Shaping an antibody Fv against a Bacillota N-acetyltransferase

How do you grip a surface that mixes oily side chains, exposed backbone and positive charge? That is the problem at this site on an N-acetyltransferase from Bacillota, where loops present phenylalanine, proline, leucine and methionine alongside lysine and arginine. Every structure and binding effect here is computed, and none is measured.

Our target is: MIIINMPLKREYIRELLDQKTYEGIAYRFVKQESMKMYFEASEESERAASVAKAVIKKSELGPALFFMVEYVR

Our starting Fv is: VH: EVQLVQSGAEVKKPGSSVKVSCKASGGFFEFYLISWVRQAPGQGLEWMGGIIPIEGIIMYAQKFQGRVTITADESTSTAYMELSSLRSEDTAVYYCARSRLDIDLPVIWGQGTLVTVSS VL: NFMLTQPHSVSESPGKTVTISCTRSSGSIDDQPVYWYQQRPGSAPTTVIYRNDKRPSGVPDRFSGSIDSSSNSASLTISGLKTEDEADYYCQSIDGTDFSLVFGGGTKLTVL

Modelled complex:
Amino acid sequence: MIIINMPLKREYIRELLDQKTYEGIAYRFVKQESMKMYFEASEESERAASVAKAVIKKSELGPALFFMVEYVR
Amino acid sequence: EVQLVQSGAEVKKPGSSVKVSCKASGGFFEFYLISWVRQAPGQGLEWMGGIIPIEGIIMYAQKFQGRVTITADESTSTAYMELSSLRSEDTAVYYCARSRLDIDLPVIWGQGTLVTVSS
Amino acid sequence: NFMLTQPHSVSESPGKTVTISCTRSSGSIDDQPVYWYQQRPGSAPTTVIYRNDKRPSGVPDRFSGSIDSSSNSASLTISGLKTEDEADYYCQSIDGTDFSLVFGGGTKLTVL
């Protein structure tokens, strides 16, 4: 499970990652609880968290956002 | 250019409450993180909590949970911090500070509000 | 949560360079951005560095910030020290799990 913790712009991140593939890893939005968004990844690994983090940081809004991406298993 | 203007100094008795205001100039108040930070005489900076008005998200430091209430009024671009059950150790300067969560800008601080709690 | 540790005081002569450290106790200093604030006696803090290494408009380029992942620390460097730089300096980071702010204990800079 990939968890993305964000105080702002959660829908922007959901649109950026949900049903998208990056570096061979497909992401699917599962649920949101408060500031946390839960995603499944086709590869459940620390690499999947690192790839998602990089995608966010390279996005239009990402450089200014506060967020944390974790792999939990 | 952006300014945070806080309410004036207050003298309070133990057991009472204080409510400090922080009015922000400029647009996009709803995209702000307004943080409340206090500084006791001769001491460092201590985070109390904060609010993100557009998200309706309020955060409290565990130390102050149950005693602090943080609110905001978007129509007046004003944040409030209320501290209840005051003790002498709550004597401090109380600051508000603004972060922009939507763009990369420096933190802006209010001028501070001295709250003195004495018997 | 984690702590940010700063030296209690540093001193240096005018024209010289000082570096103030800010060491994170647990987790990585790289997890969240670091901020530096200057506070002169009787005044509110002001931002001198934001997001690790960026200067607000009006802050002289002799102020710089850096991150050292190997020592798990951030640093504020002030070159060409001036007497007006005498102040307290605080680092600040964020706990990424709940976005609470974490302040360092502060460093008193004396310019001799």

Numbering runs sequentially along each chain, rather than following an antibody convention. Each design is built on the current lead, the best so far, and compared with it.

1. We begin with R to V at light-chain position 51. The predicted effect on affinity is strongly detrimental. This CDR-L2 arginine hydrogen-bonds to the backbone of target P63, A64 and L65 and rests against A64 and F66. Valine's short, branched side chain cannot donate such bonds, but without a reliable bound structure the cause stays uncertain.

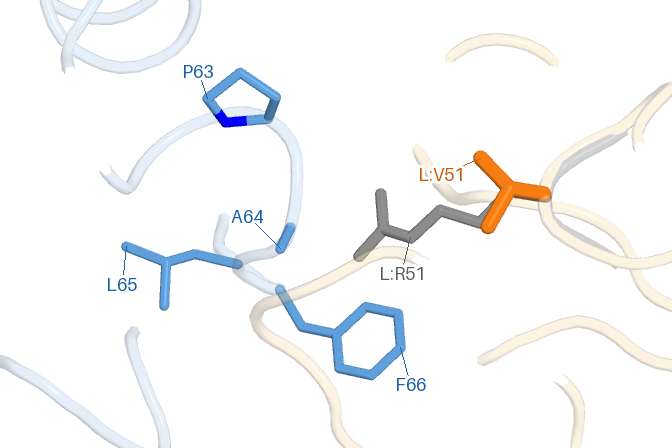
R (gray) to V (orange) at light-chain position 51, overlaid on the earlier pose, with target P63 through F66 in blue. Only one of the repeated predictions is pictured each time, with dashes for its possible hydrogen bonds; some don't hold up in repeat predictions, and the text doesn't count them.

2. R to Y at light-chain position 51 is predicted to destabilize the complex. The variant cannot be placed with confidence; perhaps a rigid ring fits poorly where flexible arginine reaches the target backbone.

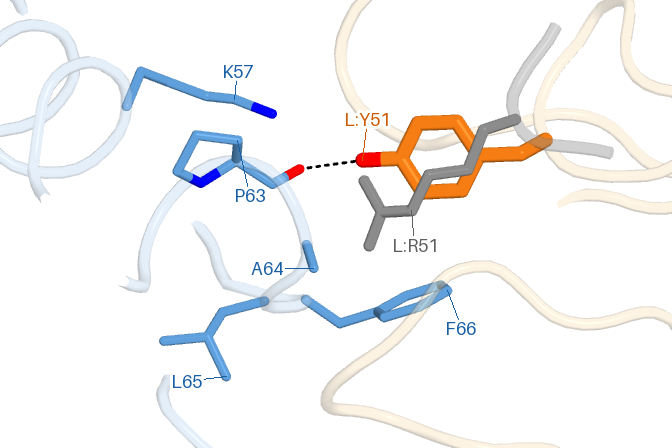
R to Y at light-chain position 51, with target K57 and P63 through F66.

3. Compared with the current lead, the design carrying P to N at light-chain position 33 shows a predicted loss of affinity. This CDR-L1 proline lies against target F66. No dependable structure emerges, but polar asparagine plausibly makes a poorer partner for that ring.

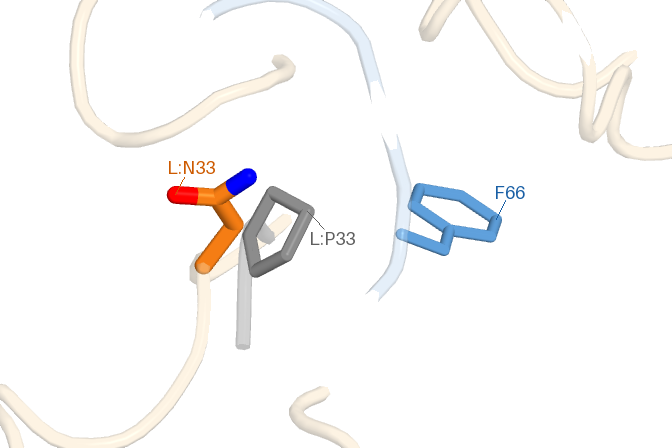
P to N at light-chain position 33, with target F66.

4. From I to V at heavy-chain position 103, essentially no effect on affinity is expected. Both residues merely graze target A64 from CDR-H3, so the missing carbon probably matters little. We keep isoleucine.

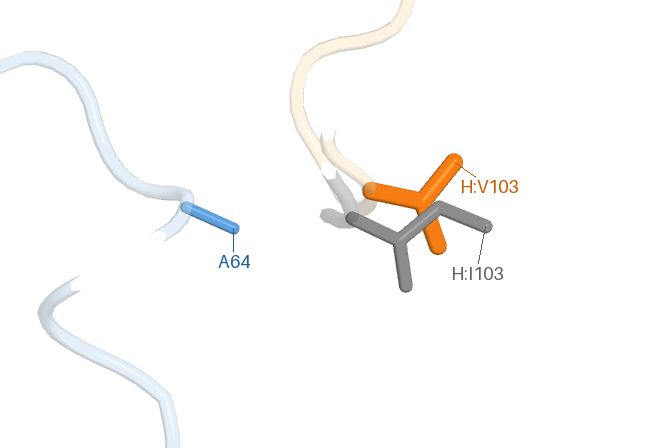
I to V at heavy-chain position 103, with target A64.

5. R to S at light-chain position 51 leaves the complex's predicted stability about unchanged. Serine makes no lasting contact. Meanwhile, light-chain T97 gains a backbone hydrogen bond to target K36, and light-chain F99 loses target M6. Arginine stays, but its bonds appear dispensable, suggesting that valine and tyrosine suffer from their shapes.

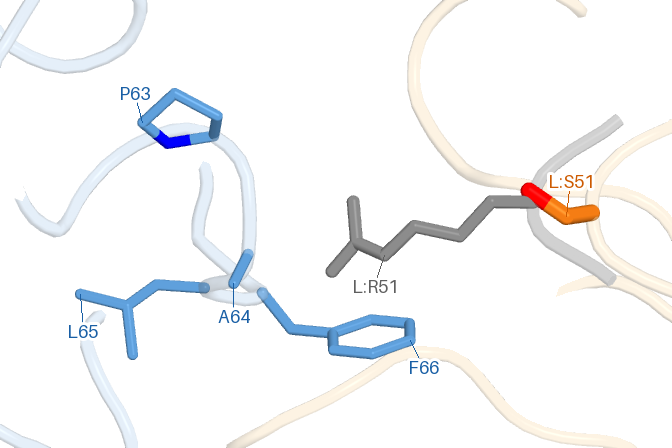
R to S at light-chain position 51, with target P63 through F66.

6. Now pair R to Y at light-chain position 51 with G to D at light-chain position 96. The predicted effect on affinity is severely detrimental. In the current lead, this CDR-L3 glycine's backbone bonds to target N5; the variant has no trustworthy structure. Tyrosine alone costs less, so aspartate probably adds to the damage.

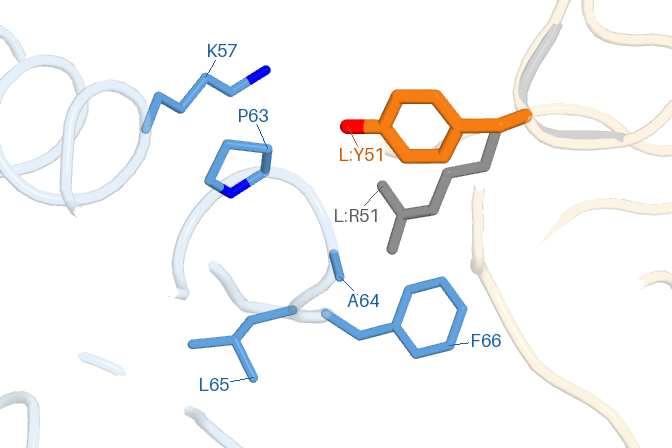
R to Y at light-chain position 51, overlaid on the earlier pose, with target K57 and P63 through F66.

7. F to G at heavy-chain position 31 is predicted to stabilize the complex. The CDR-H1 phenylalanine has no consistent contact, whereas glycine brushes target L8, and neighboring heavy-chain E30 gains a salt bridge to target K9. Removing the ring may let the loop settle differently. Light-chain G96 and T97 lose their hydrogen bonds to target N5, and light-chain R51 its bond to target L65, yet this becomes the current lead.

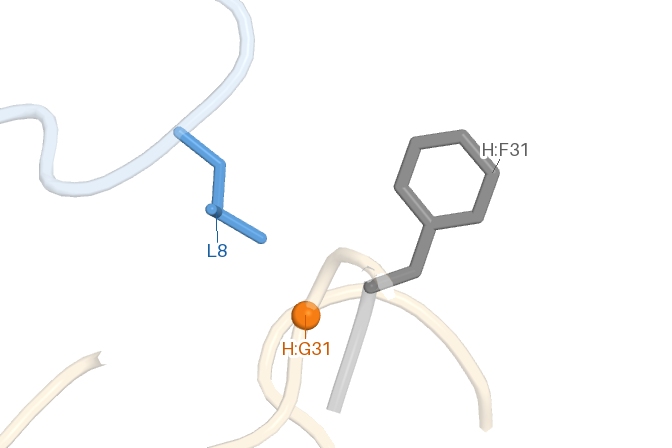
F to G at heavy-chain position 31, with target L8.

8. Against the current lead, D to L at heavy-chain position 102 with D to V at light-chain position 98 shows a large predicted loss of affinity. The first aspartate rests on target L8, and the second skims target M35. Two negative charges disappear together, and no reliable structure tells us which matters.

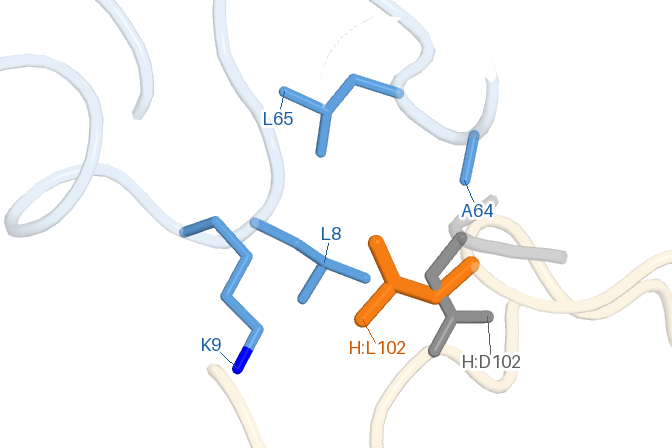
D to L at heavy-chain position 102, with target L8, K9, A64 and L65.

9. For G to N at light-chain position 96, the computed effect on affinity is strongly detrimental. Glycine lightly touches target N5 and M68. Asparagine presses against M68, while light-chain T97 loses its contact there. This turn may have little room for a side chain.

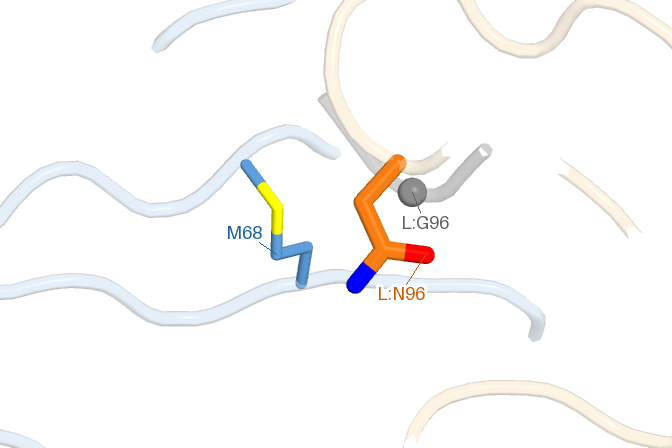
G to N at light-chain position 96, with target M68.

10. S to L at heavy-chain position 99 stabilizes the modelled complex. Serine has no regular partner on the target, but leucine reaches from CDR-H3 to target F66, plausibly shielding more of the ring from water. Although heavy-chain E30 loses its salt bridge to target K9, this becomes the current lead.

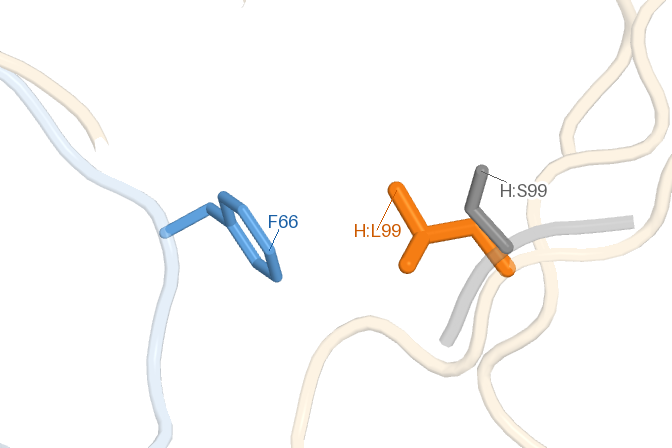
S to L at heavy-chain position 99, with target F66.

11. Relative to the current lead, D to E at heavy-chain position 102 with R to F at light-chain position 51 shows lower predicted affinity. Aspartate lies against target L8 and K9, while the longer glutamate only grazes target A64. Phenylalanine trades arginine's backbone bonds and A64 contact for target F66. Either substitution could be responsible.

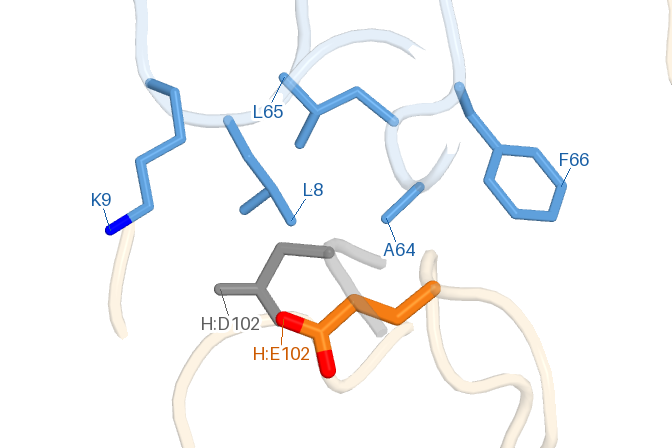
D to E at heavy-chain position 102, with target L8, K9 and A64 through F66.

12. With P to I at light-chain position 33, the expected effect on affinity is detrimental. Both residues meet target F66, but heavy-chain L99 loses that ring, light-chain Q32 its bond to target F67, and light-chain R51 its packing against target A64. New salt bridges to target K9 and K53 and a backbone bond to F66 apparently cannot compensate. Proline's rigidity may organize this region.

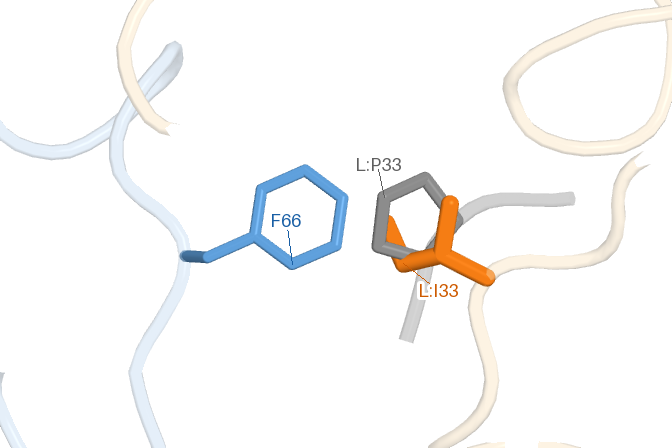
P to I at light-chain position 33, with target F66.

13. L to F at heavy-chain position 101, together with P to S at light-chain position 56, is predicted to destabilize the complex. Phenylalanine keeps target F66, adds a backbone bond to it and reaches target P7 and L8, while heavy-chain L99 loses F66. Light-chain position 56 has no persistent contact either way. These contacts neither explain the loss clearly nor separate the substitutions.

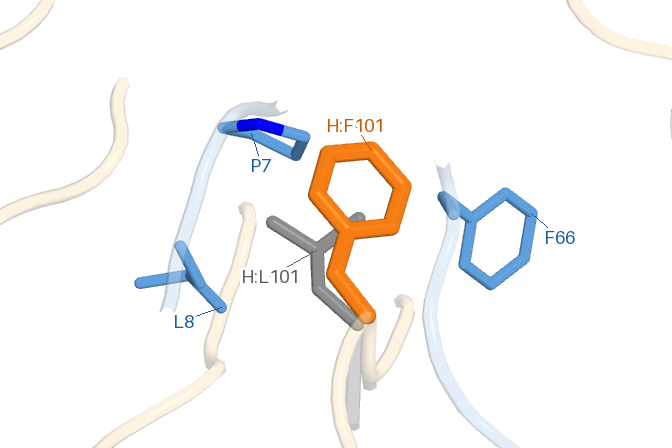
L to F at heavy-chain position 101, with target P7, L8 and F66.

14. Compared with the current lead, E to R at heavy-chain position 55 plus T to V at light-chain position 97 shows a steep drop in predicted affinity. The glutamate touches target L8 and forms a salt bridge with R10; the threonine meets target M68 and bonds through its backbone to K36. Repulsion between arginines is plausible, but the substitutions come together and the bound structure is uncertain.

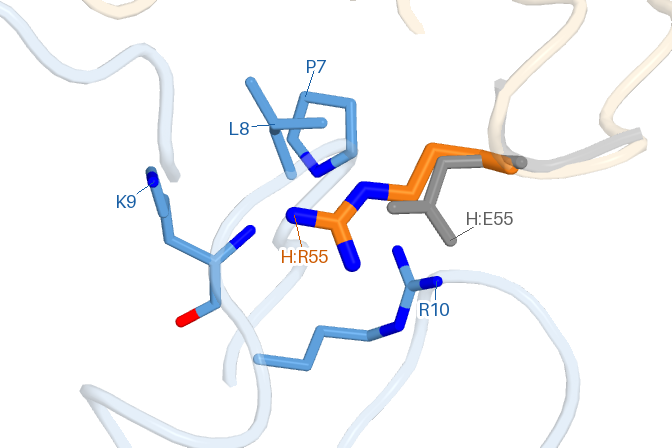
E to R at heavy-chain position 55, overlaid on the earlier pose, with target P7 through R10.

15. Take D to L at heavy-chain position 102 alone. The predicted effect on affinity is strongly detrimental. Leucine still meets target L8 and K9; heavy-chain L99 loses target F66, and heavy-chain E30 regains its salt bridge. Aspartate's charge near K9, or its compact shape, may matter. This substitution could also account for design 8.

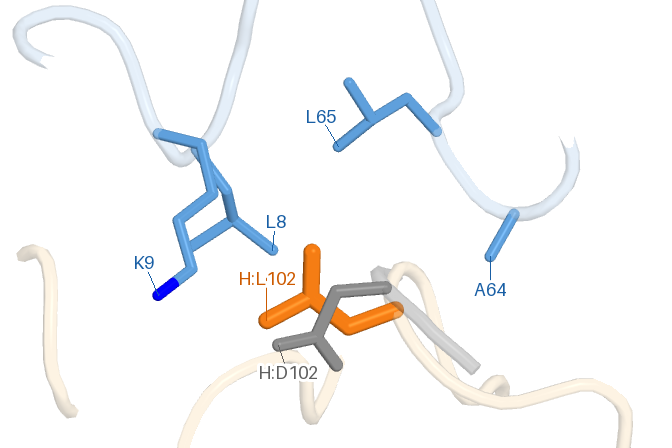
D to L at heavy-chain position 102, with target L8, K9, A64 and L65.

16. R to K at light-chain position 51 with F to L at light-chain position 99 leaves computed stability roughly unchanged. Lysine gives up arginine's contacts, and leucine keeps target P7, M35 and F66 but loses N5 and F67. Other packing on M35 and F66 also goes, perhaps offset by new contacts with F66 and a salt bridge to target K9. Neither substitution is kept.

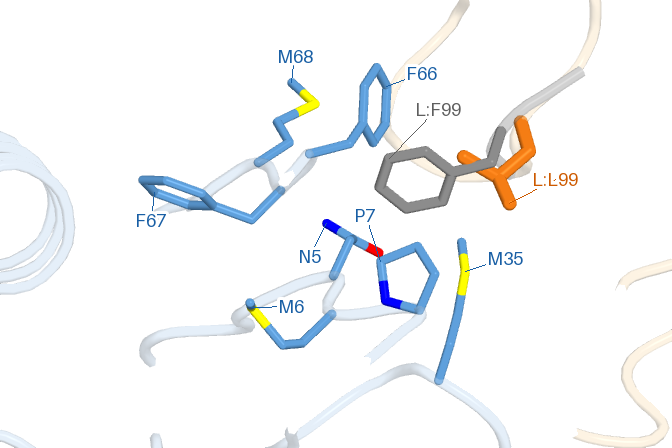
F to L at light-chain position 99, with target N5 through P7, M35 and F66 through M68.

17. Against the current lead, D to L at light-chain position 98 shows no appreciable change in predicted affinity. Either residue just skims target M35, so charge here seems unimportant. Aspartate stays.

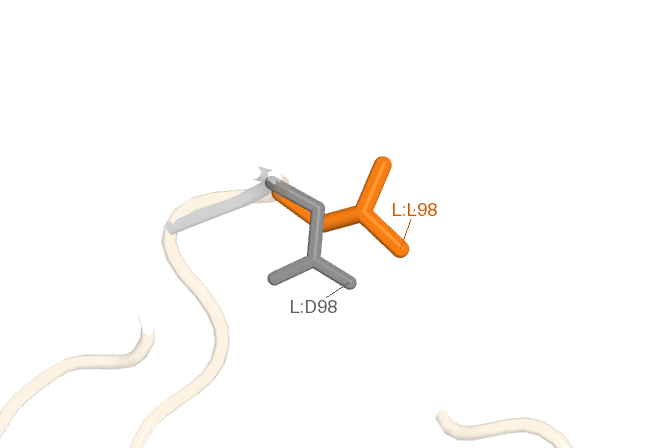
D to L at light-chain position 98, with no target residue near enough to draw.

18. For I to F at heavy-chain position 57 with I to K at heavy-chain position 103, the predicted effect on affinity is beneficial. In CDR-H2, isoleucine meets only target M35, while the broader phenylalanine also covers P7, R10 and S34. Position 103 still grazes target A64, and heavy-chain L101 gains a backbone-to-backbone bond with target F66. The contacts point toward phenylalanine, but neither substitution is tested alone. Both are kept.

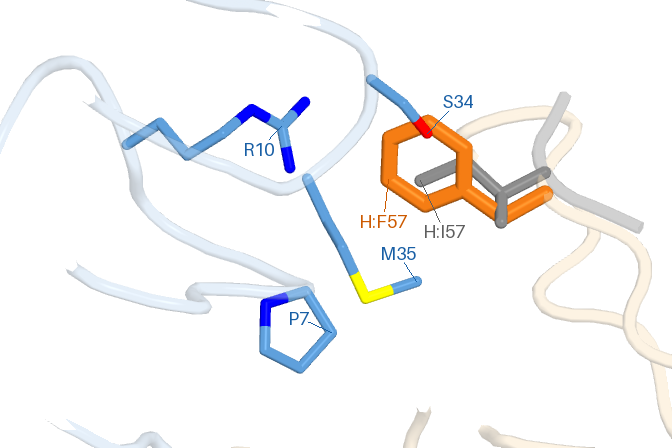
I to F at heavy-chain position 57, with target P7, R10, S34 and M35.

Design 18 is the best overall, carrying heavy-chain G31, F57, L99 and K103, and is predicted to bind far better than the start. Its sequence is: VH: EVQLVQSGAEVKKPGSSVKVSCKASGGFFEGYLISWVRQAPGQGLEWMGGIIPIEGFIMYAQKFQGRVTITADESTSTAYMELSSLRSEDTAVYYCARLRLDKDLPVIWGQGTLVTVSS VL: NFMLTQPHSVSESPGKTVTISCTRSSGSIDDQPVYWYQQRPGSAPTTVIYRNDKRPSGVPDRFSGSIDSSSNSASLTISGLKTEDEADYYCQSIDGTDFSLVFGGGTKLTVL

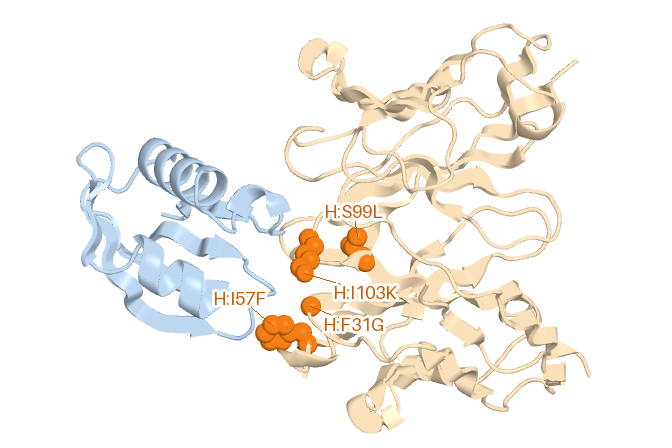
The final complex, with the target pale blue, the binder pale orange and side chains that differ from the start as orange spheres.

So what does this target want? The predictions favor a largely nonpolar enclosure for target F66, built from heavy-chain L99 and L101 and light-chain P33, Y35, I94 and F99, with hydrogen bonds to nearby target backbone. They favor acidic heavy-chain E55 and D102 beside target L8, K9 and R10, and glycine at heavy-chain position 31 and light-chain position 96. An aromatic ring at heavy-chain position 57 suits target P7 and M35, at least alongside heavy-chain K103.

At light-chain position 51, the predictions accept arginine or serine but disfavor valine and tyrosine. They also argue against replacing light-chain P33, putting leucine at heavy-chain position 102 and, less certainly, reversing the charge of heavy-chain E55.